Designing a minibinder for a TadE-like domain

A phenylalanine stood out from a largely hydrophobic helix of the target, a TadE-like domain-containing protein from Pedococcus bigeumensis, and two helices of an 89-residue minibinder closed around it. All structures and outcomes here were computed by a model, and none was tested at the bench.

Target sequence: MLLMLIGGVIDFGNLYYNQLILSNAARDGVRLIASNSTASPAWTQAYIQQRITNSASPIVVSSAATSWTCTSGSSVTVTVTRSTAFKWTVLGMVPGLPTPTPTGKVQIACS

Starting binder: HREEIKKQIKKTEIRLATLKIELPISIILDKIAIAIYEDHEAQLGPDPEFGASFIFLHTAITTAIAQNKIDIKQTAKKLKELKIELAAA

The two are predicted to dock like this:
Amino acid sequence: MLLMLIGGVIDFGNLYYNQLILSNAARDGVRLIASNSTASPAWTQAYIQQRITNSASPIVVSSAATSWTCTSGSSVTVTVTRSTAFKWTVLGMVPGLPTPTPTGKVQIACS
Amino acid sequence: HREEIKKQIKKTEIRLATLKIELPISIILDKIAIAIYEDHEAQLGPDPEFGASFIFLHTAITTAIAQNKIDIKQTAKKLKELKIELAAA
Repeated sequence: MLLMLIGGVIDFGNLYYNQLILSNAARDGVRLIASNSTASPAWTQAYIQQRITNSASPIVVSSAATSWTCTSGSSVTVTVTRSTAFKWTVLGMVPGLPTPTPTGKVQIACS
Repeated sequence: HREEIKKQIKKTEIRLATLKIELPISIILDKIAIAIYEDHEAQLGPDPEFGASFIFLHTAITTAIAQNKIDIKQTAKKLKELKIELAAA
């Protein structure tokens, strides 16, 4: 009993860690997009996505955005999702408990 | 007969000591789970999947705490009864 509770708390902490890392990677992405004017883009989509991937390492991620450039008056949302399946170690033994998919989602208003 | 009662007393004393150690550890685990949940809500805002996982974990820990308290009371009662039985033998 006690070992299962300890494992459950560790699993819960691991989920939090994943979500925090992905959110931080999404923030790095929106920082680049904020300076990536639609009229004169400094960065390609591929470059921004690589920076997001590097920021989330060693968690393997995919990223998506509503736009990879900023137009004044618009907003941009970056979503970073763990590509490999997140698995409970101890809590996976619990019937009916869904396995979450960690994601980070950040929005910025373009100036 | 008398030796068997002494054996049962020792076994019951060990179980009671184990339960008394496990209870504060389970209470600490609940405090850790709550702290993780509160930090998540402060930094990342509400998330239904994270909230559901927390509710499940918190409920499991609090259920285990309640059962541990019941087990301590029952084991202490058994130990008292065994000591009375030994004194009568």

That phenylalanine was the target's F12. It was met by I36 and Y37 from the binder's first helix and by F50, S53, F54 and L57 from its second. To one side lay the target's aliphatic L2, L5, I6 and V9, and to the other its more polar Y16 and Q19. Each trial made swaps in the binder and was compared with the working design, the best one so far.

Trial 1. L44Q with L57M ranked worse. In the first helix, Q44 traded leucine's contacts with the target's Q19 and L20 for a hydrogen bond to its S23. In the second, M57 reached the target's L91 but left F12. The binder's H40 also lost its hydrogen bond to Q19. The new contacts apparently did not repay these losses.

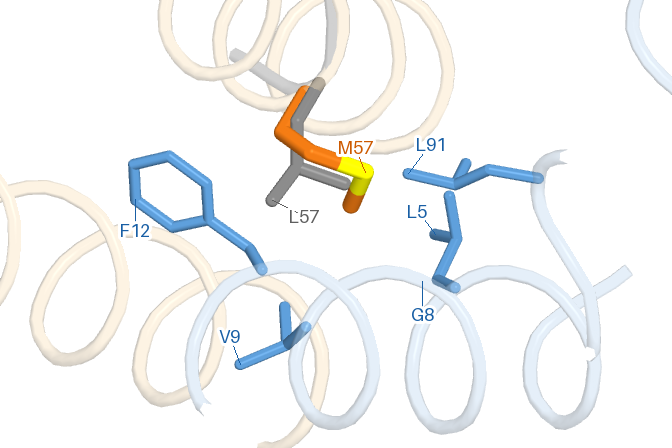
L57M near the target's G8, V9, F12 and L91, with the old side chain gray, the new one orange and target residues blue. Each close-up shows one of several predicted models, with close polar atoms joined by dashes; the discussion ignores those that don't recur across predictions.

Trial 2. Y37W, H40N, F50R and F54M greatly reduced predicted binding. The model could not place this binder reliably, so only the old contacts offered clues. Y37, F50 and F54 had all touched the target's F12, and H40 had bonded to its Q19. Putting a charged arginine among hydrophobic groups may have been costly, but the entire aromatic cluster had changed at once.

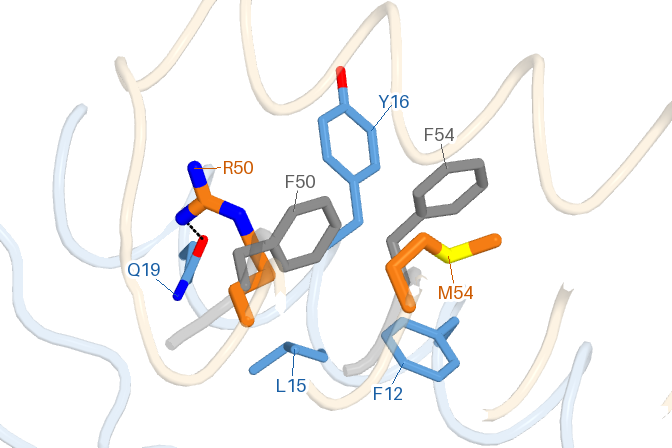
F50R and F54M beside the target's F12, L15, Y16 and Q19.

Trial 3. L29K and F54R made a far poorer predicted binder, with an uncertain placement. L29 had rested on the target's L5, I6 and V9, and F54 on its F12. Burying a charge means stripping away its water, and these nonpolar partners probably offered nothing in return.

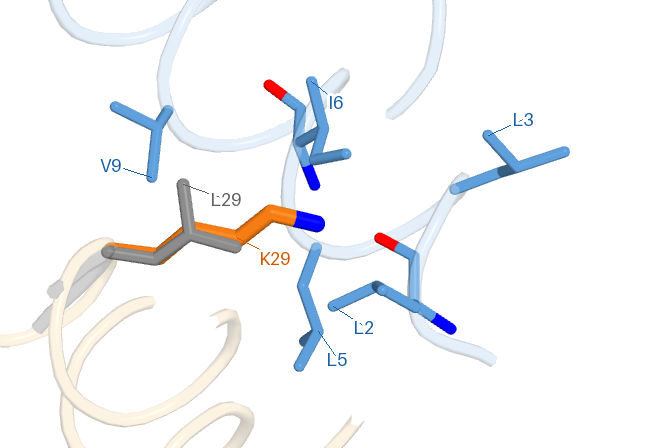
L29K near the target's L2, L5, I6 and V9, with the variant laid onto the earlier design's pose.

Trial 4. With S53Y and I61V, predicted binding improved. The small serine in the second helix had touched the target's F12 and W88. Tyrosine kept both, reached L15, L97 and P100, and formed a hydrogen bond to the backbone of P98 in the target's loop. V61 only grazed the target's L5, while the binder's D47 lost its bond to Q19 and E49 eased away from P100. A ring filling the space between helix and loop was the likeliest explanation, though it was not tested alone. Both swaps entered the working design.

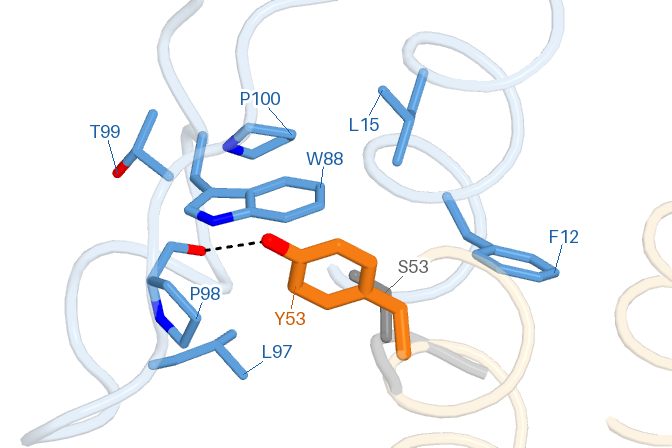
S53Y among the target's F12, L15, W88, L97, P98 and P100.

Trial 5. I25V, L29I, L44H and A60E ranked far worse. V25 and I29 kept their predecessors' partners on the target's aliphatic stretch. H44 lost leucine's contact with the target's L20, and E60 put a charge near its L5. Both were plausible costs, but the modest contact changes did not explain so large a drop.

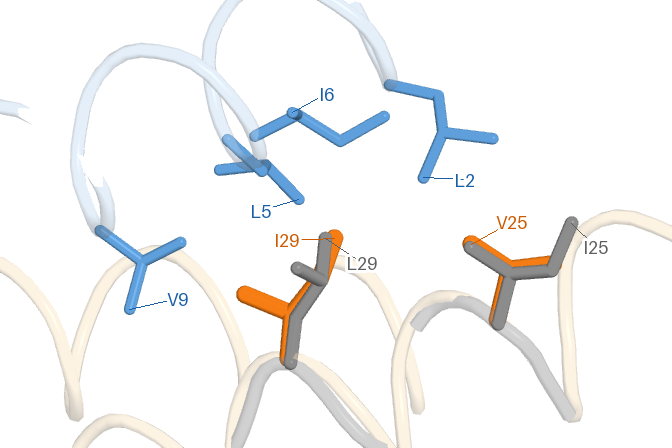
L29I and I25V against the target's L2, L5, I6 and V9.

Trial 6. Y53F with F54I left the design much less likely to bind, by the model, and no dependable pose emerged. Phenylalanine lacked the hydroxyl for bonding to the target's P98 backbone, and isoleucine removed a ring from beside its F12. Either could have mattered, even though both new side chains were hydrophobic.

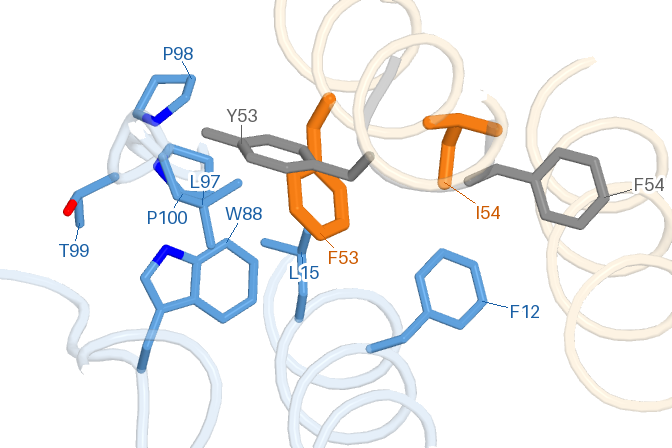
Y53F and F54I near the target's F12, W88 and P98.

Trial 7. E22G, L29E, I36Y and F50L sharply reduced predicted binding and left the complex unresolved. Glycine, which favors flexibility over helix, replaced a contact with the target's L2, and glutamate brought charge to the aliphatic stretch. I36 had fitted against the target's F12, G13 and Y16, perhaps too snugly for tyrosine, while L50 removed another ring near F12.

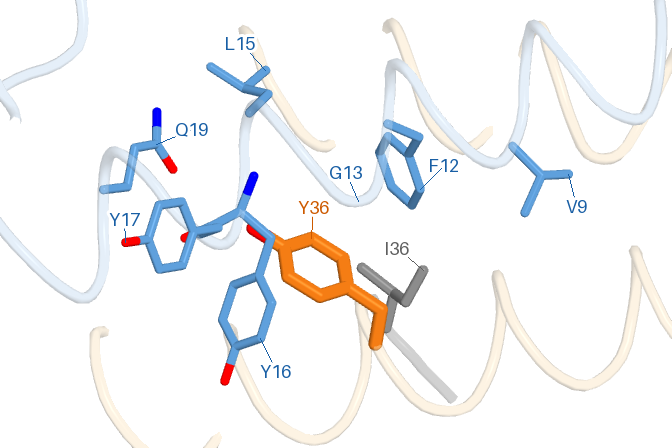
I36Y near the target's F12, G13 and Y16, with the variant laid onto the earlier design's pose.

Trial 8. E22A, I32V, Q43D and L57A gave a much poorer predicted binder that the model could not position with confidence. Every swap shortened a side chain. L57 had covered the target's G8, V9 and F12, and since glycine has no side chain to fill space, alanine opposite it may have left a cavity. Trimming E22 and I32 could also have loosened contact with the target's L2 and V9.

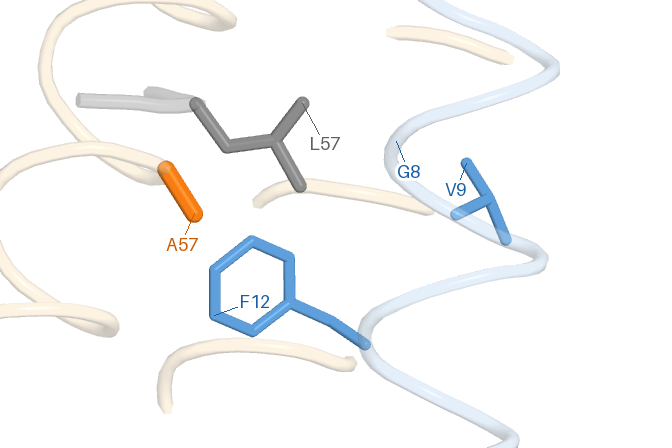
L57A opposite the target's G8, V9 and F12.

Trial 9. D39Y and D47L ranked far worse, without a trustworthy pose. D39 had touched the target's Y16 and formed a hydrogen bond with it. D47 only brushed the target's Q19, but it sat in the loop between the binder's helices, where aspartate often stabilizes a turn. The cost may have come from the interface, the fold or both.

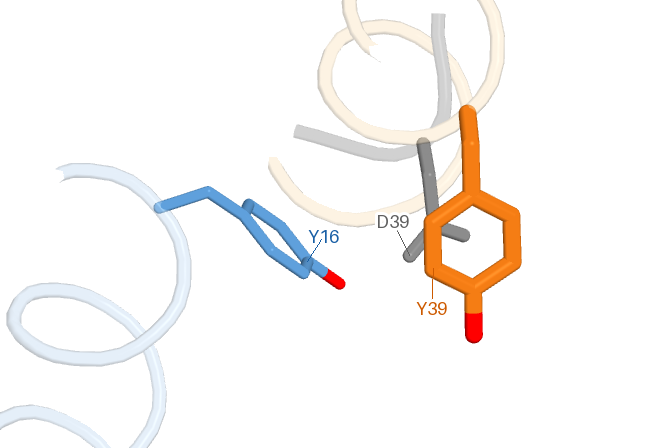
D39Y beside the target's Y16.

Trial 10. D30E and H40Q left predicted binding essentially unchanged. Position 30 had no lasting contact with the target in either form. Q40 stayed against the target's Y16 but lost the hydrogen bond to Q19, which bonded to the binder's D47 instead. One polar contact may have stood in for the other. The working design stayed as it was.

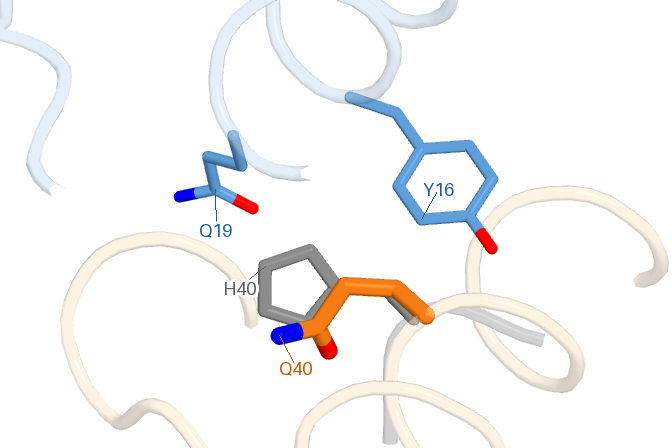
H40Q beside the target's Y16 and Q19.

Trial 11. I36W, F50L, L57W and V61F made binding far less likely, by the model, which found no convincing arrangement. I36 and L57 had faced the target's G13 and G8, where the helices could approach closely. Tryptophans there may have forced them apart, with added bulk at 61 and the lost ring at 50 possibly contributing.

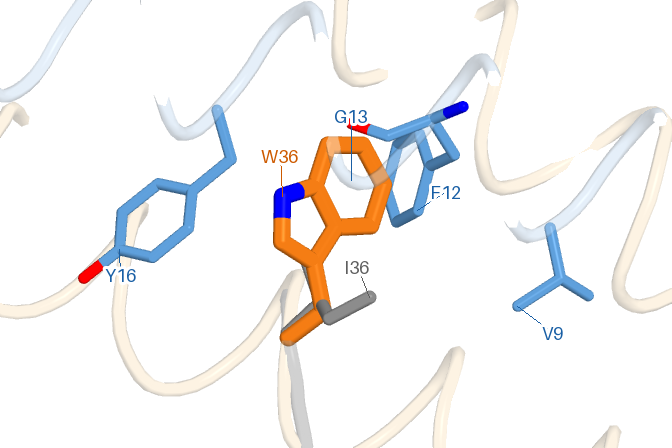
I36W near the target's V9, F12, G13 and Y16, with the variant laid onto the earlier design's pose.

Trial 12. A33L, Q43K, G51K and T62V produced a better predicted binder. In the first helix, alanine had scarcely reached the target's F12, whereas L33 nestled against both V9 and F12. The binder's L57 shifted from V9 to the target's L91. K43 remained at the fringe, and K51 and V62 made no steady contact. Leucine plausibly filled a hydrophobic gap, although replacing G51 could also have steadied the second helix. All four swaps were carried forward.

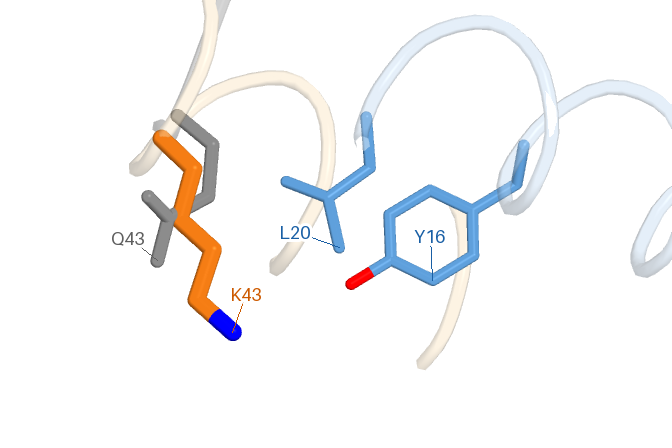
Q43K near the target's Y16 and L20.

Trial 13. H40K with F56L ranked about level with the working design. K40 lay along the target's Y16 without bonding to Q19, again suggesting that histidine's bond was dispensable. L56, in the second helix, exchanged the target's V94 for its L97. The binder's L44 gained contact with Y16 while I32 lost V9. Neither swap was kept.

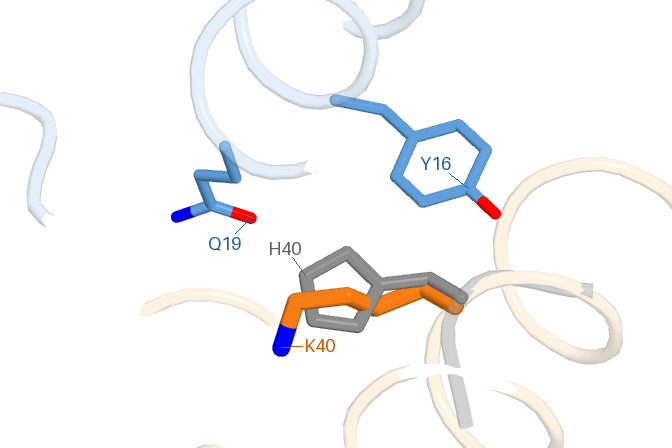
H40K beside the target's Y16 and Q19.

Trial 14. I32V, E49D, F50Q and A60M reduced predicted binding. F50 had spanned the target's F12, L15 and Y16, but polar Q50 retained only F12. The shorter V32 and D49 withdrew from the target's V9 and P100. M60 gained the target's L5, and the binder's I36 and L44 picked up G13 and Y16, yet these additions seemingly could not offset the lost coverage.

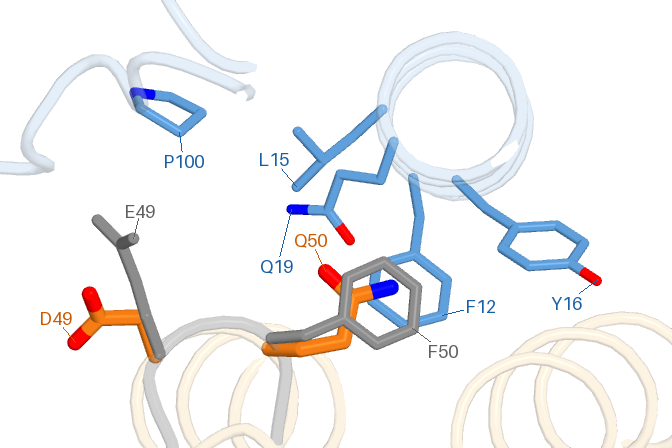
F50Q and E49D near the target's F12, L15, Y16 and P100.

Trial 15. I25V, L29Y, I36L and Y37S ranked much worse, and the binding pose became uncertain. Tyrosine may have been too bulky where L29 had fitted the target's L5, I6 and V9, and serine removed a ring from its F12. The subtler changes at 25 and 36 could not be judged separately.

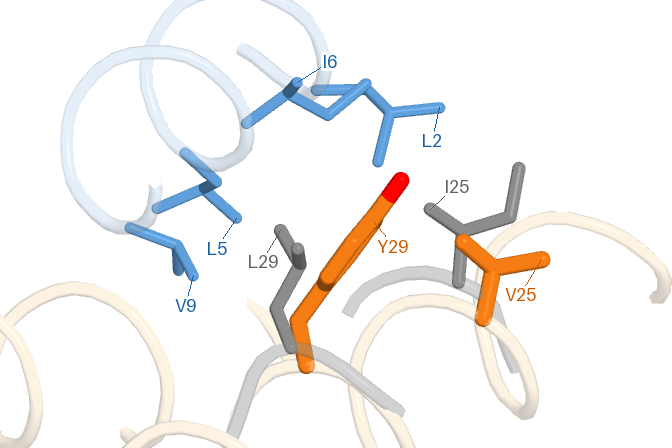
L29Y and I25V near the target's L2, L5, I6 and V9, with the variant laid onto the earlier design's pose.

Trial 16. E13K and F56L made no appreciable difference to predicted binding. The binder's position 13 stayed clear of the interface, and L56 again moved from the target's V94 to L97. Together with trial 13, this suggested that the loop accepted either hydrophobic side chain. The working design was retained.

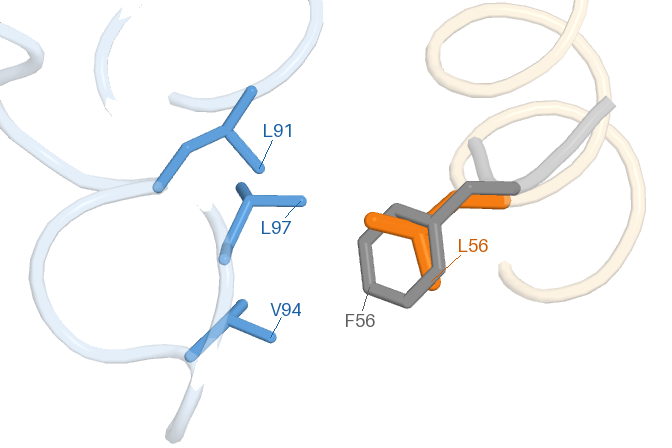
F56L near the target's L91, V94 and L97.

Trial 17. H40F, L44Q, Y53A and L57V yielded a far poorer predicted binder. A53 still touched the target's F12 and W88 but gave up L15, L97, P100 and the bond to P98. V57 lost F12, F40 touched Q19 without bonding to it, and Q44 again traded its nonpolar contacts for a bond to S23. Smaller contacts shifted both ways elsewhere. The loss of tyrosine's reach fitted the reading of trial 4, though the other swaps may have shared the cost.

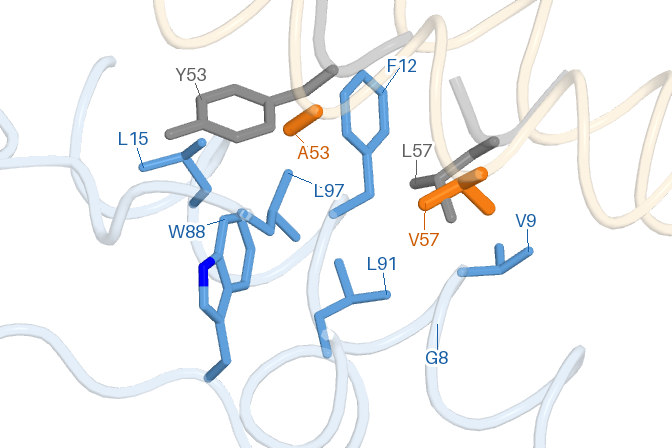
Y53A and L57V among the target's G8, F12, L15, W88, L91 and L97.

The best design overall came from trial 12 and carried A33L, Q43K, G51K, S53Y, I61V and T62V. It ranked far better than the start, and its interface was predicted with confidence.

Final binder: HREEIKKQIKKTEIRLATLKIELPISIILDKILIAIYEDHEAKLGPDPEFKAYFIFLHTAVVTAIAQNKIDIKQTAKKLKELKIELAAA

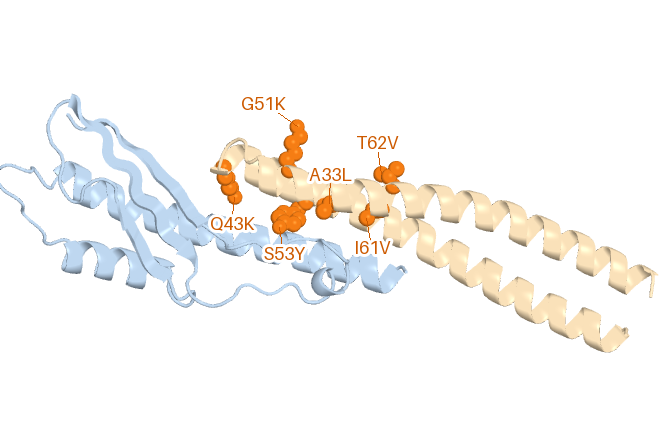
The final complex, with the target pale blue, the binder pale orange and the side chains that differ from the start as orange spheres.

The predictions favored a close hydrophobic enclosure of the target's F12, built from aromatic Y37, F50 and F54 and aliphatic L33, I36 and L57. They favored tyrosine at binder position 53, bridging to the target's loop and its P98 backbone, and medium aliphatic side chains at 25, 29 and 32 along the target's L2 to V9 stretch. Near the target's Y16 and L20, designs fared best with D39 and L44 intact, while position 40 tolerated histidine, glutamine or lysine, and 56 took phenylalanine or leucine. Because swaps came in groups, these preferences remained inferences. The changes to avoid, by the model, were charges on the hydrophobic face, large rings opposite the target's glycines, and smaller or non-aromatic replacements for the side chains surrounding F12.